The target is a DUF3303 domain-containing protein from Streptomyces, with this sequence: MRDWYFTLILDTQLTEEQKDFLDGLDRFADGEVGLIEGPGYSGFLCVVPAETLTAAITDALSRFEDFPGVLVRSVELNHIALDENGMATPAVVPAPPPLEDDPAA

The starting design is an 89-residue minibinder: MSLDEADLVRRIEAVDEDGRRATFYAAYRRGPDGRVTAMVTPDPDRFPGRRIRVSAEDLRLDLDDPAELRRLDALMVEIAFLLLRQWNR

A model of the two together, with the target as the first chain:
Amino acid sequence: MRDWYFTLILDTQLTEEQKDFLDGLDRFADGEVGLIEGPGYSGFLCVVPAETLTAAITDALSRFEDFPGVLVRSVELNHIALDENGMATPAVVPAPPPLEDDPAA
Amino acid sequence: MSLDEADLVRRIEAVDEDGRRATFYAAYRRGPDGRVTAMVTPDPDRFPGRRIRVSAEDLRLDLDDPAELRRLDALMVEIAFLLLRQWNR
Repeated sequence: MRDWYFTLILDTQLTEEQKDFLDGLDRFADGEVGLIEGPGYSGFLCVVPAETLTAAITDALSRFEDFPGVLVRSVELNHIALDENGMATPAVVPAPPPLEDDPAA
Repeated sequence: MSLDEADLVRRIEAVDEDGRRATFYAAYRRGPDGRVTAMVTPDPDRFPGRRIRVSAEDLRLDLDDPAELRRLDALMVEIAFLLLRQWNR
């Protein structure tokens, strides 16, 4: 059991009415799933305890059952999430990408 | 991140428990300092909504390492399945 980090990106930006509704939802009040916003989007920065990353994402997605009219479109993993999964490498100078391949048409 | 900004894009065909299918993309972008963001997003034709750009990485992944990429791809496939289940609930 550990904390898993990931970002949920919604299919639409939340309205002020939806944000007011969100303030009343207990499953979004515990600090594990926090609203983030930017130009033209809404999402949730998540830090969720679970056995695996996919279990944590499942839990976070289930909380939207209480939030009708809102769908998660995308899941994004920042550097913290990749590090927590053991998929990070030490900081090294990356190899140059290969020259552009000429894919056979 | 948007698909246009990705350095590597992998197509995923997800199938839920009821046999419903959808296409997703696993997208990976390396920033100027070598750090990576990964994203699973649906086919834009199915969800044509606004593009969303989210940028924040400070971890380096070697996208040329096949074992590391294989772990990420497998994880991205599982995430696509979770998104599809949410849509069909």

The site combines an exposed strand of the target, Arg73 to Leu77, with a largely hydrophobic surface beside it. The binder's third strand pairs with the exposed one, binder Ala38 and Val40 making backbone hydrogen bonds to target Leu77 and Val75. The binder's helix lays Leu75, Ile79, Leu82 and Leu83 across a patch that includes target Leu53, Ile57, Val72, Val75 and Met87, while binder Gln86 and Trp87 hydrogen-bond to the backbone of target Val72.

All structures here, and the effects of all sequence changes, are inferred from computer predictions rather than measured. Each variant makes its replacements in the running best, which at first is the starting binder.

The first variant carries p.Val54Ile, and its predicted affinity is essentially unchanged. Position 54 lies in the binder's fourth strand, where neither valine nor the slightly larger isoleucine keeps contact with the target. The pose shifts, but the starting design remains the running best.

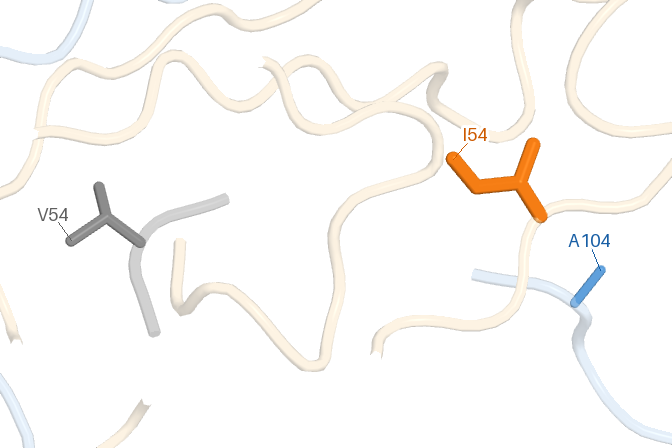
The p.Val54Ile replacement near target Ala104, with the old binder laid onto the new pose; close-ups show the old side chain in gray, the new in orange and target residues in blue. Dashes in these pictures mark polar contacts in a single prediction; only those that persist from model to model count as bonds in the text.

With p.Leu83Lys and p.Gln86Tyr, the binder is predicted to bind far worse. Both positions are in its helix: Leu83 rested against target Val72 through Val75, and Gln86 against target Leu71 and Val72. The variant cannot be placed reliably on the target, so its contacts are unknown. Burying a charged lysine among valines is a plausible cause, although this pair cannot separate that from the tyrosine's effect. Neither is kept.

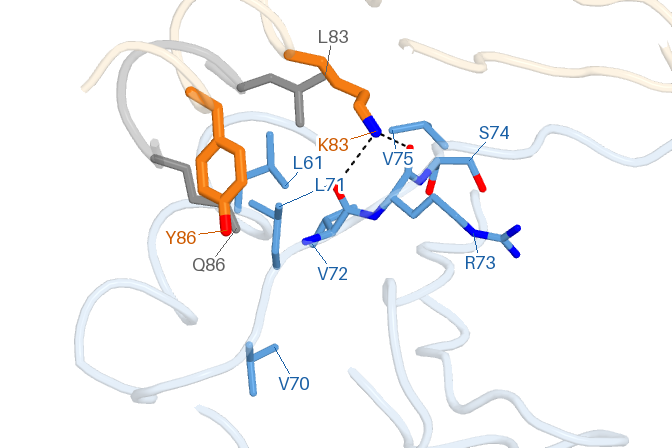
The p.Leu83Lys and p.Gln86Tyr replacements, with target Leu61 and Val70 through Val75.

The next variant combines p.Ala56Leu, p.Leu59Ala, p.Glu68Val and p.Leu83Glu, and predicted affinity is far lower. Beforehand, binder Ala56 had no lasting contact, Leu59 leaned on target His79, and binder Glu68 only grazed target Met87 and Thr89. No dependable pose emerges afterward. Binder position 83 has again received a charge facing a nonpolar surface, which makes it a suspect, but any of the four could contribute. The variant is dropped.

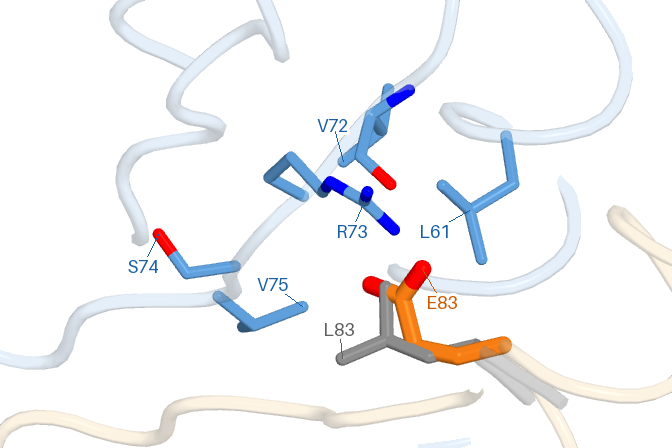
The p.Leu83Glu replacement, with target Leu61 and Val72 through Val75.

Pairing p.Pro42Ala with p.Asp64Gly gives higher predicted affinity. In the binder's third strand, Pro42 simply lay against target Arg73; in the shifted pose, Ala42 forms a backbone hydrogen bond with it. Proline lacks an amide hydrogen and restricts the backbone, so alanine probably lets the strands pair more fully. Binder loop position 64 stays off the target, though glycine's flexibility could matter indirectly. Both replacements enter the running best.

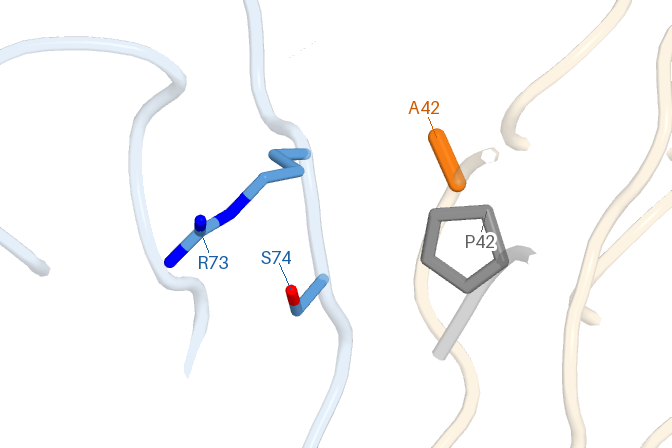
The p.Pro42Ala replacement beside target Arg73 and Ser74.

A variant with p.Glu68Gln and p.Leu82Pro is predicted to bind about as well as the running best. Binder Leu82 covered target Thr54 and Ile57, whereas proline reaches only the threonine. Binder Gln68 brushes target Val92, where glutamate had no regular partner. Proline usually strains a helix, and the pose here is different, so the tie is weak evidence that it suits the original arrangement. The running best stands.

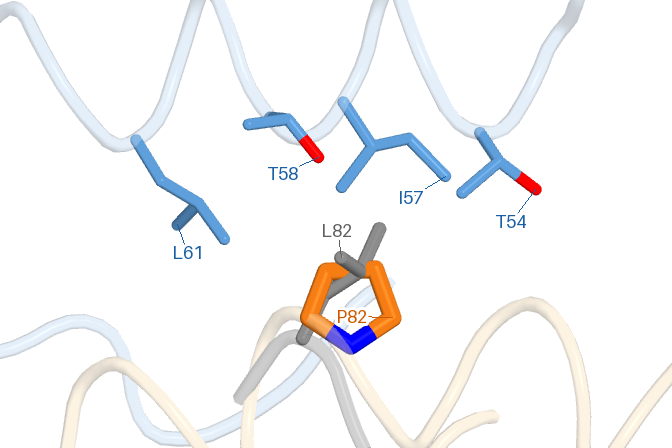
The p.Leu82Pro replacement, with target Thr54, Ile57, Thr58 and Leu61.

After p.Met1Trp and p.Arg35Lys, predicted affinity is about level. The binder's first residue hydrogen-bonds to target Glu76 either way. In the third strand, binder Lys35 keeps arginine's contact with target His79 and adds a salt bridge to target Asp83, while binder Leu75 loses target Leu53. Gains and losses may cancel, or the salt bridge may be worth little in competition with water. Neither replacement is carried forward.

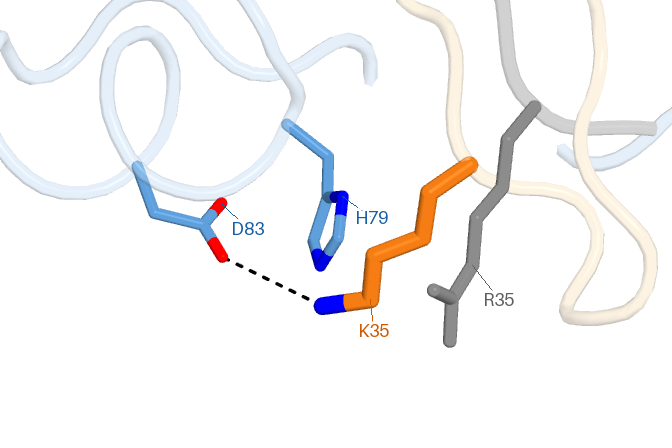
The p.Arg35Lys replacement, with target His79 and Asp83.

Together, p.Ala38Gly, p.Glu78Ile, p.Leu82Val and p.Leu83Phe make predicted affinity far lower. Binder Ala38 had paired with target Leu77, and binder Glu78 had skimmed target Thr54. The two leucines had covered target Thr54, Ile57, Leu61, Val72 and Val75. With no trustworthy new pose, only general chemistry is available: glycine can loosen a strand, valine is less at home in a helix than leucine, and phenylalanine may crowd a space that fitted leucine. All four are discarded.

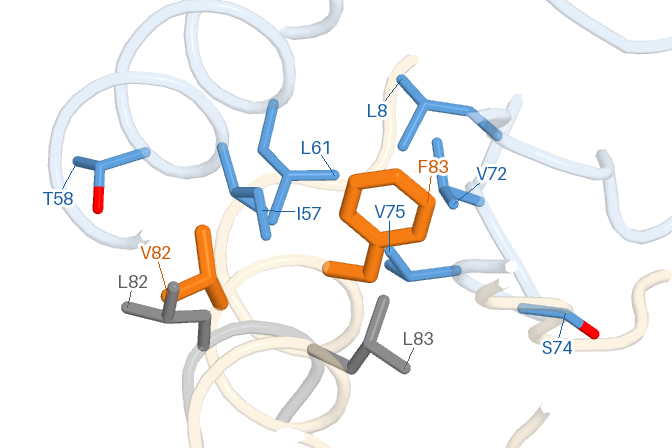
The p.Leu83Phe and p.Leu82Val replacements laid onto the earlier pose, with target residues including Ile57, Leu61, Val72 and Val75.

On its own, p.Glu68Leu yields a design predicted to bind better. Glutamate at this position in the binder's helix had no settled contact, but leucine sits against target Met87. Methionine's flexible, nonpolar side chain is a natural partner for leucine, which likely explains the gain. The pose also adjusts, bringing binder Val36 against target Thr89. This variant becomes the running best.

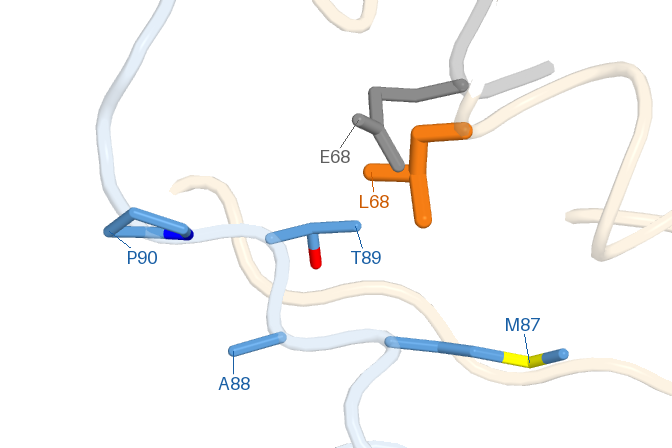
The p.Glu68Leu replacement beside target Met87, Ala88, Thr89 and Pro90.

For p.Met39His with p.Leu63Phe, predicted affinity is lower. His39 in the binder's third strand contacts target Ser74 and Glu76, just as methionine did. In a binder loop, Phe63 gives up leucine's faint touch on target Thr89, and elsewhere binder Glu78 parts from target Thr54. These small changes do not clearly explain the decline, and the pair is set aside.

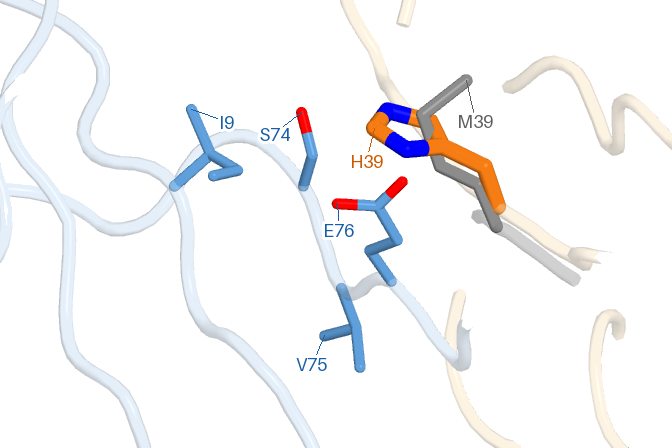
The p.Met39His replacement, with target Ile9, Ser74, Val75 and Glu76.

The combination of p.Glu5Phe, p.Pro32Trp, p.Leu75Tyr and p.Gln86Tyr leaves predicted affinity much the same. Binder loop positions 5 and 32 remain out of contact, and Tyr75 meets target Leu53 and Met87 as leucine did. Binder Tyr86 preserves glutamine's contacts, including the hydrogen bond to target Val72, and also reaches target Leu61 and Phe64. Binder Leu83, however, loses that valine. The variant is not adopted, but its tolerance of Tyr86 suggests that lysine was the main trouble in the earlier pair.

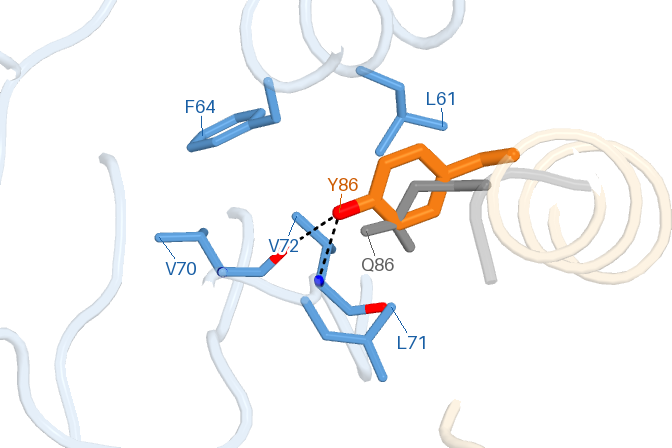
The p.Gln86Tyr replacement, with target Leu61, Phe64, Val70, Leu71 and Val72.

A binder bearing p.Met1Trp and p.Gln86Ser is predicted to bind worse. Its Trp1 lies against target Glu76 and retains a hydrogen bond there. Its Ser86 touches target Leu61 but loses glutamine's packing with target Leu71 and Val72, along with the hydrogen bond to the latter's backbone. Since the tryptophan appeared earlier in a neutral variant, serine's short reach is the likelier cause. The running best is unchanged.

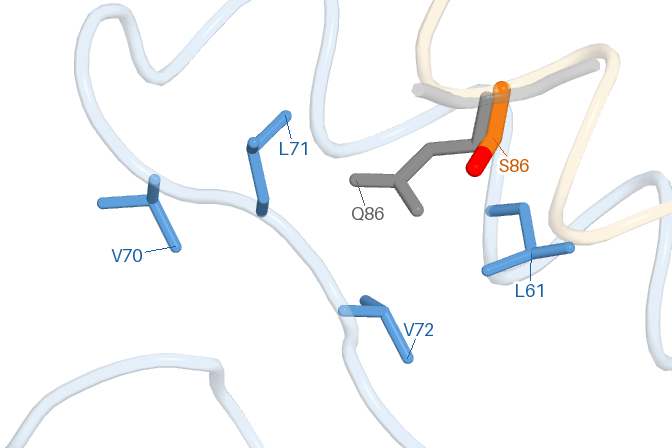
The p.Gln86Ser replacement, with target Leu61, Val70, Leu71 and Val72.

With p.Thr37Ser, predicted affinity holds steady. Threonine in the binder's third strand touched target Glu76 and Asn78. Serine, a methyl group smaller, keeps the asparagine contact and hydrogen-bonds to the backbone of target His79, while binder Arg35 loses its hydrogen bond to that histidine. This looks like an even trade, and threonine stays.

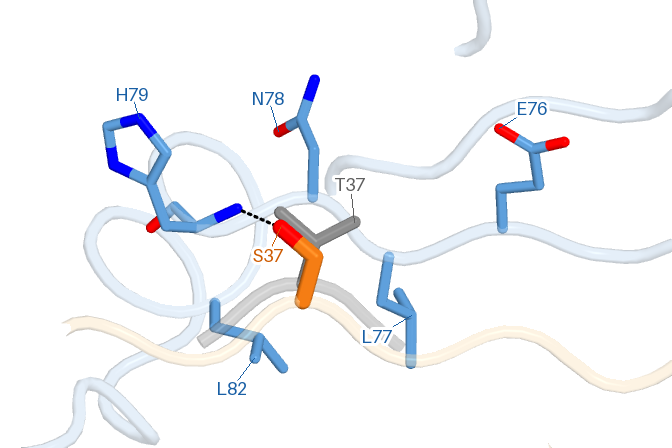
The p.Thr37Ser replacement, with target Glu76 through His79 and Leu82.

The single replacement p.Leu83Ser gives far lower predicted affinity. Leucine reached from the binder's helix into the cluster of target Leu61, Val72 and Val75; with serine, no reliable pose is found. This variant isolates position 83 and shows that a charge is not needed to do the damage. Every substitute tried here, whether charged, aromatic or small and polar, has accompanied a large drop, suggesting that both leucine's shape and its hydrophobicity matter. Leucine is retained.

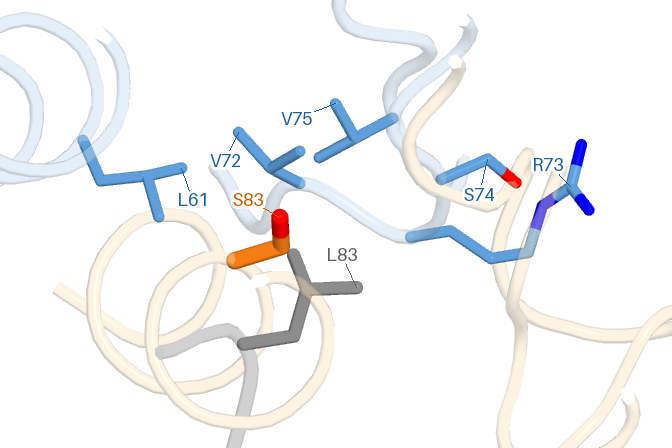
The p.Leu83Ser replacement laid onto the earlier pose, with target Leu61 and Val72 through Val75.

The variant carrying p.Val36Ile, p.Met39Arg, p.Val40Leu and p.Asp43Glu is predicted to bind far better. Previously, binder Val36 engaged target Thr89, binder Met39 lay over target Ser74 and Glu76, and binder Val40 paired with target Val75; binder loop residue Asp43 had no consistent contact. None of the four new residues holds a contact with the target.

Instead the pose shifts, and the binder's fourth strand takes over from its third. Binder Arg53 makes backbone hydrogen bonds with target Arg73 and Val75, and binder Arg50 forms a salt bridge with target Asp11, while earlier contacts from binder Met1, Arg35 and Ala38 disappear. The replacements may disfavor the old pairing or stabilize the new one, and no single one can be credited. All four pass into the running best.

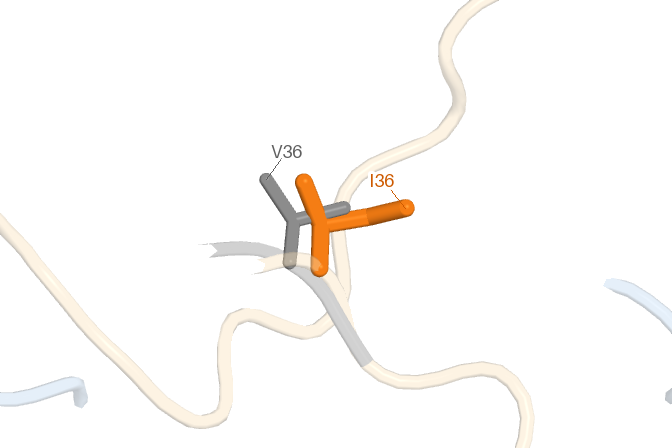
The p.Val36Ile replacement, with the old binder laid onto the new pose and no target residue near enough to draw.

Next comes p.Arg30Ala, for which predicted affinity is far lower. Neither side chain at this position in the binder's second strand has a lasting contact with the target, yet the pose moves. Binder Arg50 loses its salt bridge and binder Arg53 its strand pairing, while binder Arg35 and Ile36 settle against target His79. Arg30 may support the fourth-strand arrangement indirectly, though the contacts do not show how. The arginine stays.

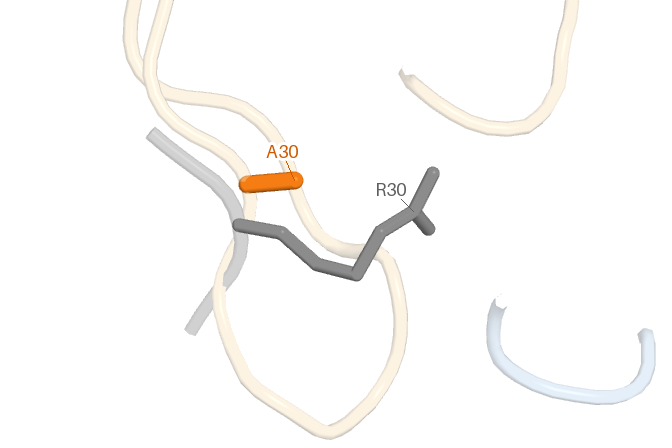
The p.Arg30Ala replacement, with the old binder laid onto the new pose and no target residue within drawing range.

Introducing p.Leu61Phe and p.Gln86Tyr produces a design predicted to bind worse. Binder position 61 is in a loop and off the target in both forms. Binder Gln86, in the running best, rests on target Leu61 and hydrogen-bonds to its backbone. Tyrosine bonds to the backbone of target Val72 instead and spreads over target Leu61, Phe64, Leu71 and Val72 as the pose shifts. Because tyrosine was tolerated earlier, it may suit this arrangement less well, or the phenylalanine may be responsible. Neither is kept.

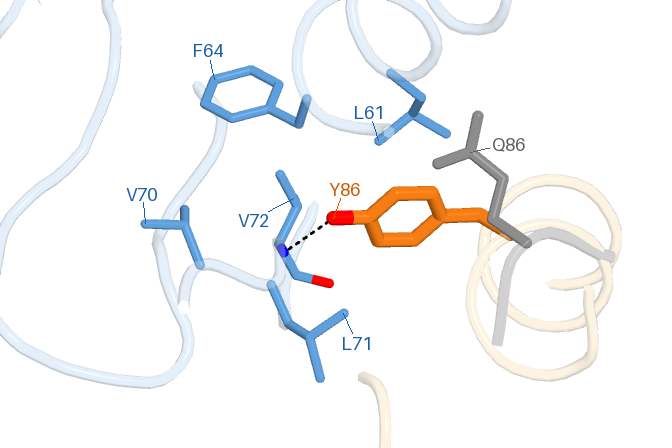
The p.Gln86Tyr replacement, with the old binder laid onto the new pose, near target Leu61, Phe64 and Val70 through Val72.

With p.Leu68Phe, predicted affinity is far lower. Phenylalanine in the binder's helix keeps leucine's contact with target Met87 and adds target Thr89. But the binder moves much as it did on losing Arg30: its Arg35 and Ile36 meet target His79, and the Arg50 salt bridge and Arg53 pairing vanish. The bulkier ring probably fits only by displacing the binder, so a local gain costs interactions elsewhere. The replacement is rejected.

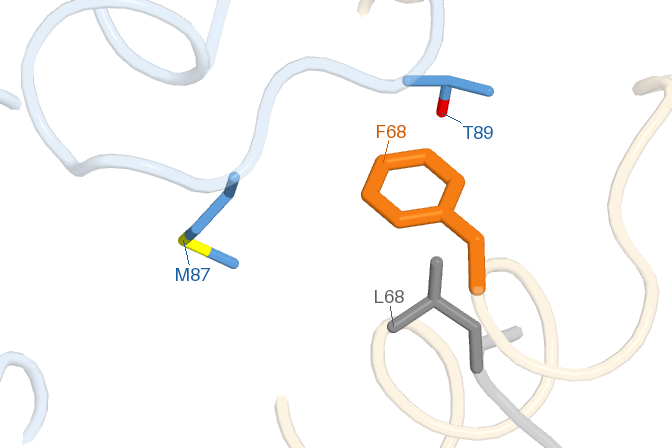
The p.Leu68Phe replacement, with the old binder laid onto the new pose, beside target Met87 and Thr89.

The best design overall carries p.Pro42Ala, p.Asp64Gly and p.Glu68Leu, together with p.Val36Ile, p.Met39Arg, p.Val40Leu and p.Asp43Glu. It is predicted to bind far better than the starting design, and its sequence is: MSLDEADLVRRIEAVDEDGRRATFYAAYRRGPDGRITARLTAEPDRFPGRRIRVSAEDLRLDLGDPALLRRLDALMVEIAFLLLRQWNR

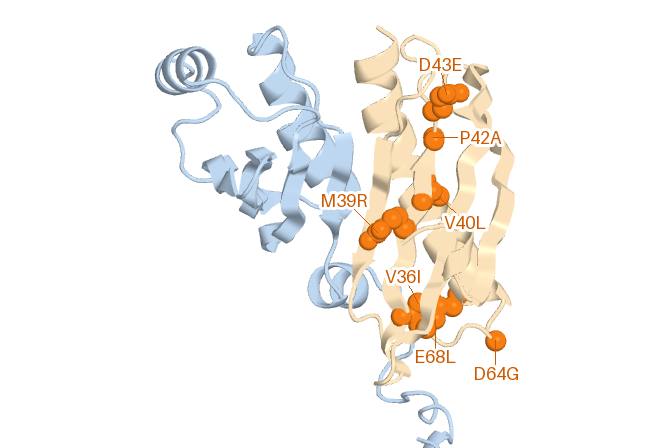
The whole final complex, with the target in pale blue, the binder in pale orange and side chains that differ from the start as orange spheres.

The predictions favor a binder that pairs a strand with target Arg73 to Leu77 and covers the neighboring hydrophobic surface with a helix. In the best design, the backbones of binder Arg53 and Ser55 supply the pairing. It is flanked by a positive side chain, binder Arg50, at target Asp11, and by nonpolar ones, binder Ala56 and Leu59, at target Leu77, His79 and Leu82.

Along the binder's helix, the favored side chains are mostly aliphatic: Leu83 against target Leu61, Val72 and Val75, binder Leu68 against target Met87, and binder Ile79 and Leu82 around target Ile57. Binder Gln86 and Trp87 add side chains long enough to pack and also hydrogen-bond to the target's backbone.

The same predictions argue against small polar or charged residues at binder position 83, phenylalanine at 68 and alanine in place of Arg30. Less certainly, they disfavor a ring at 83 and serine at 86. Extra local contact is no guarantee of higher predicted affinity, and replacements are best avoided when they cost the fourth-strand pairing, even at positions that do not touch the target.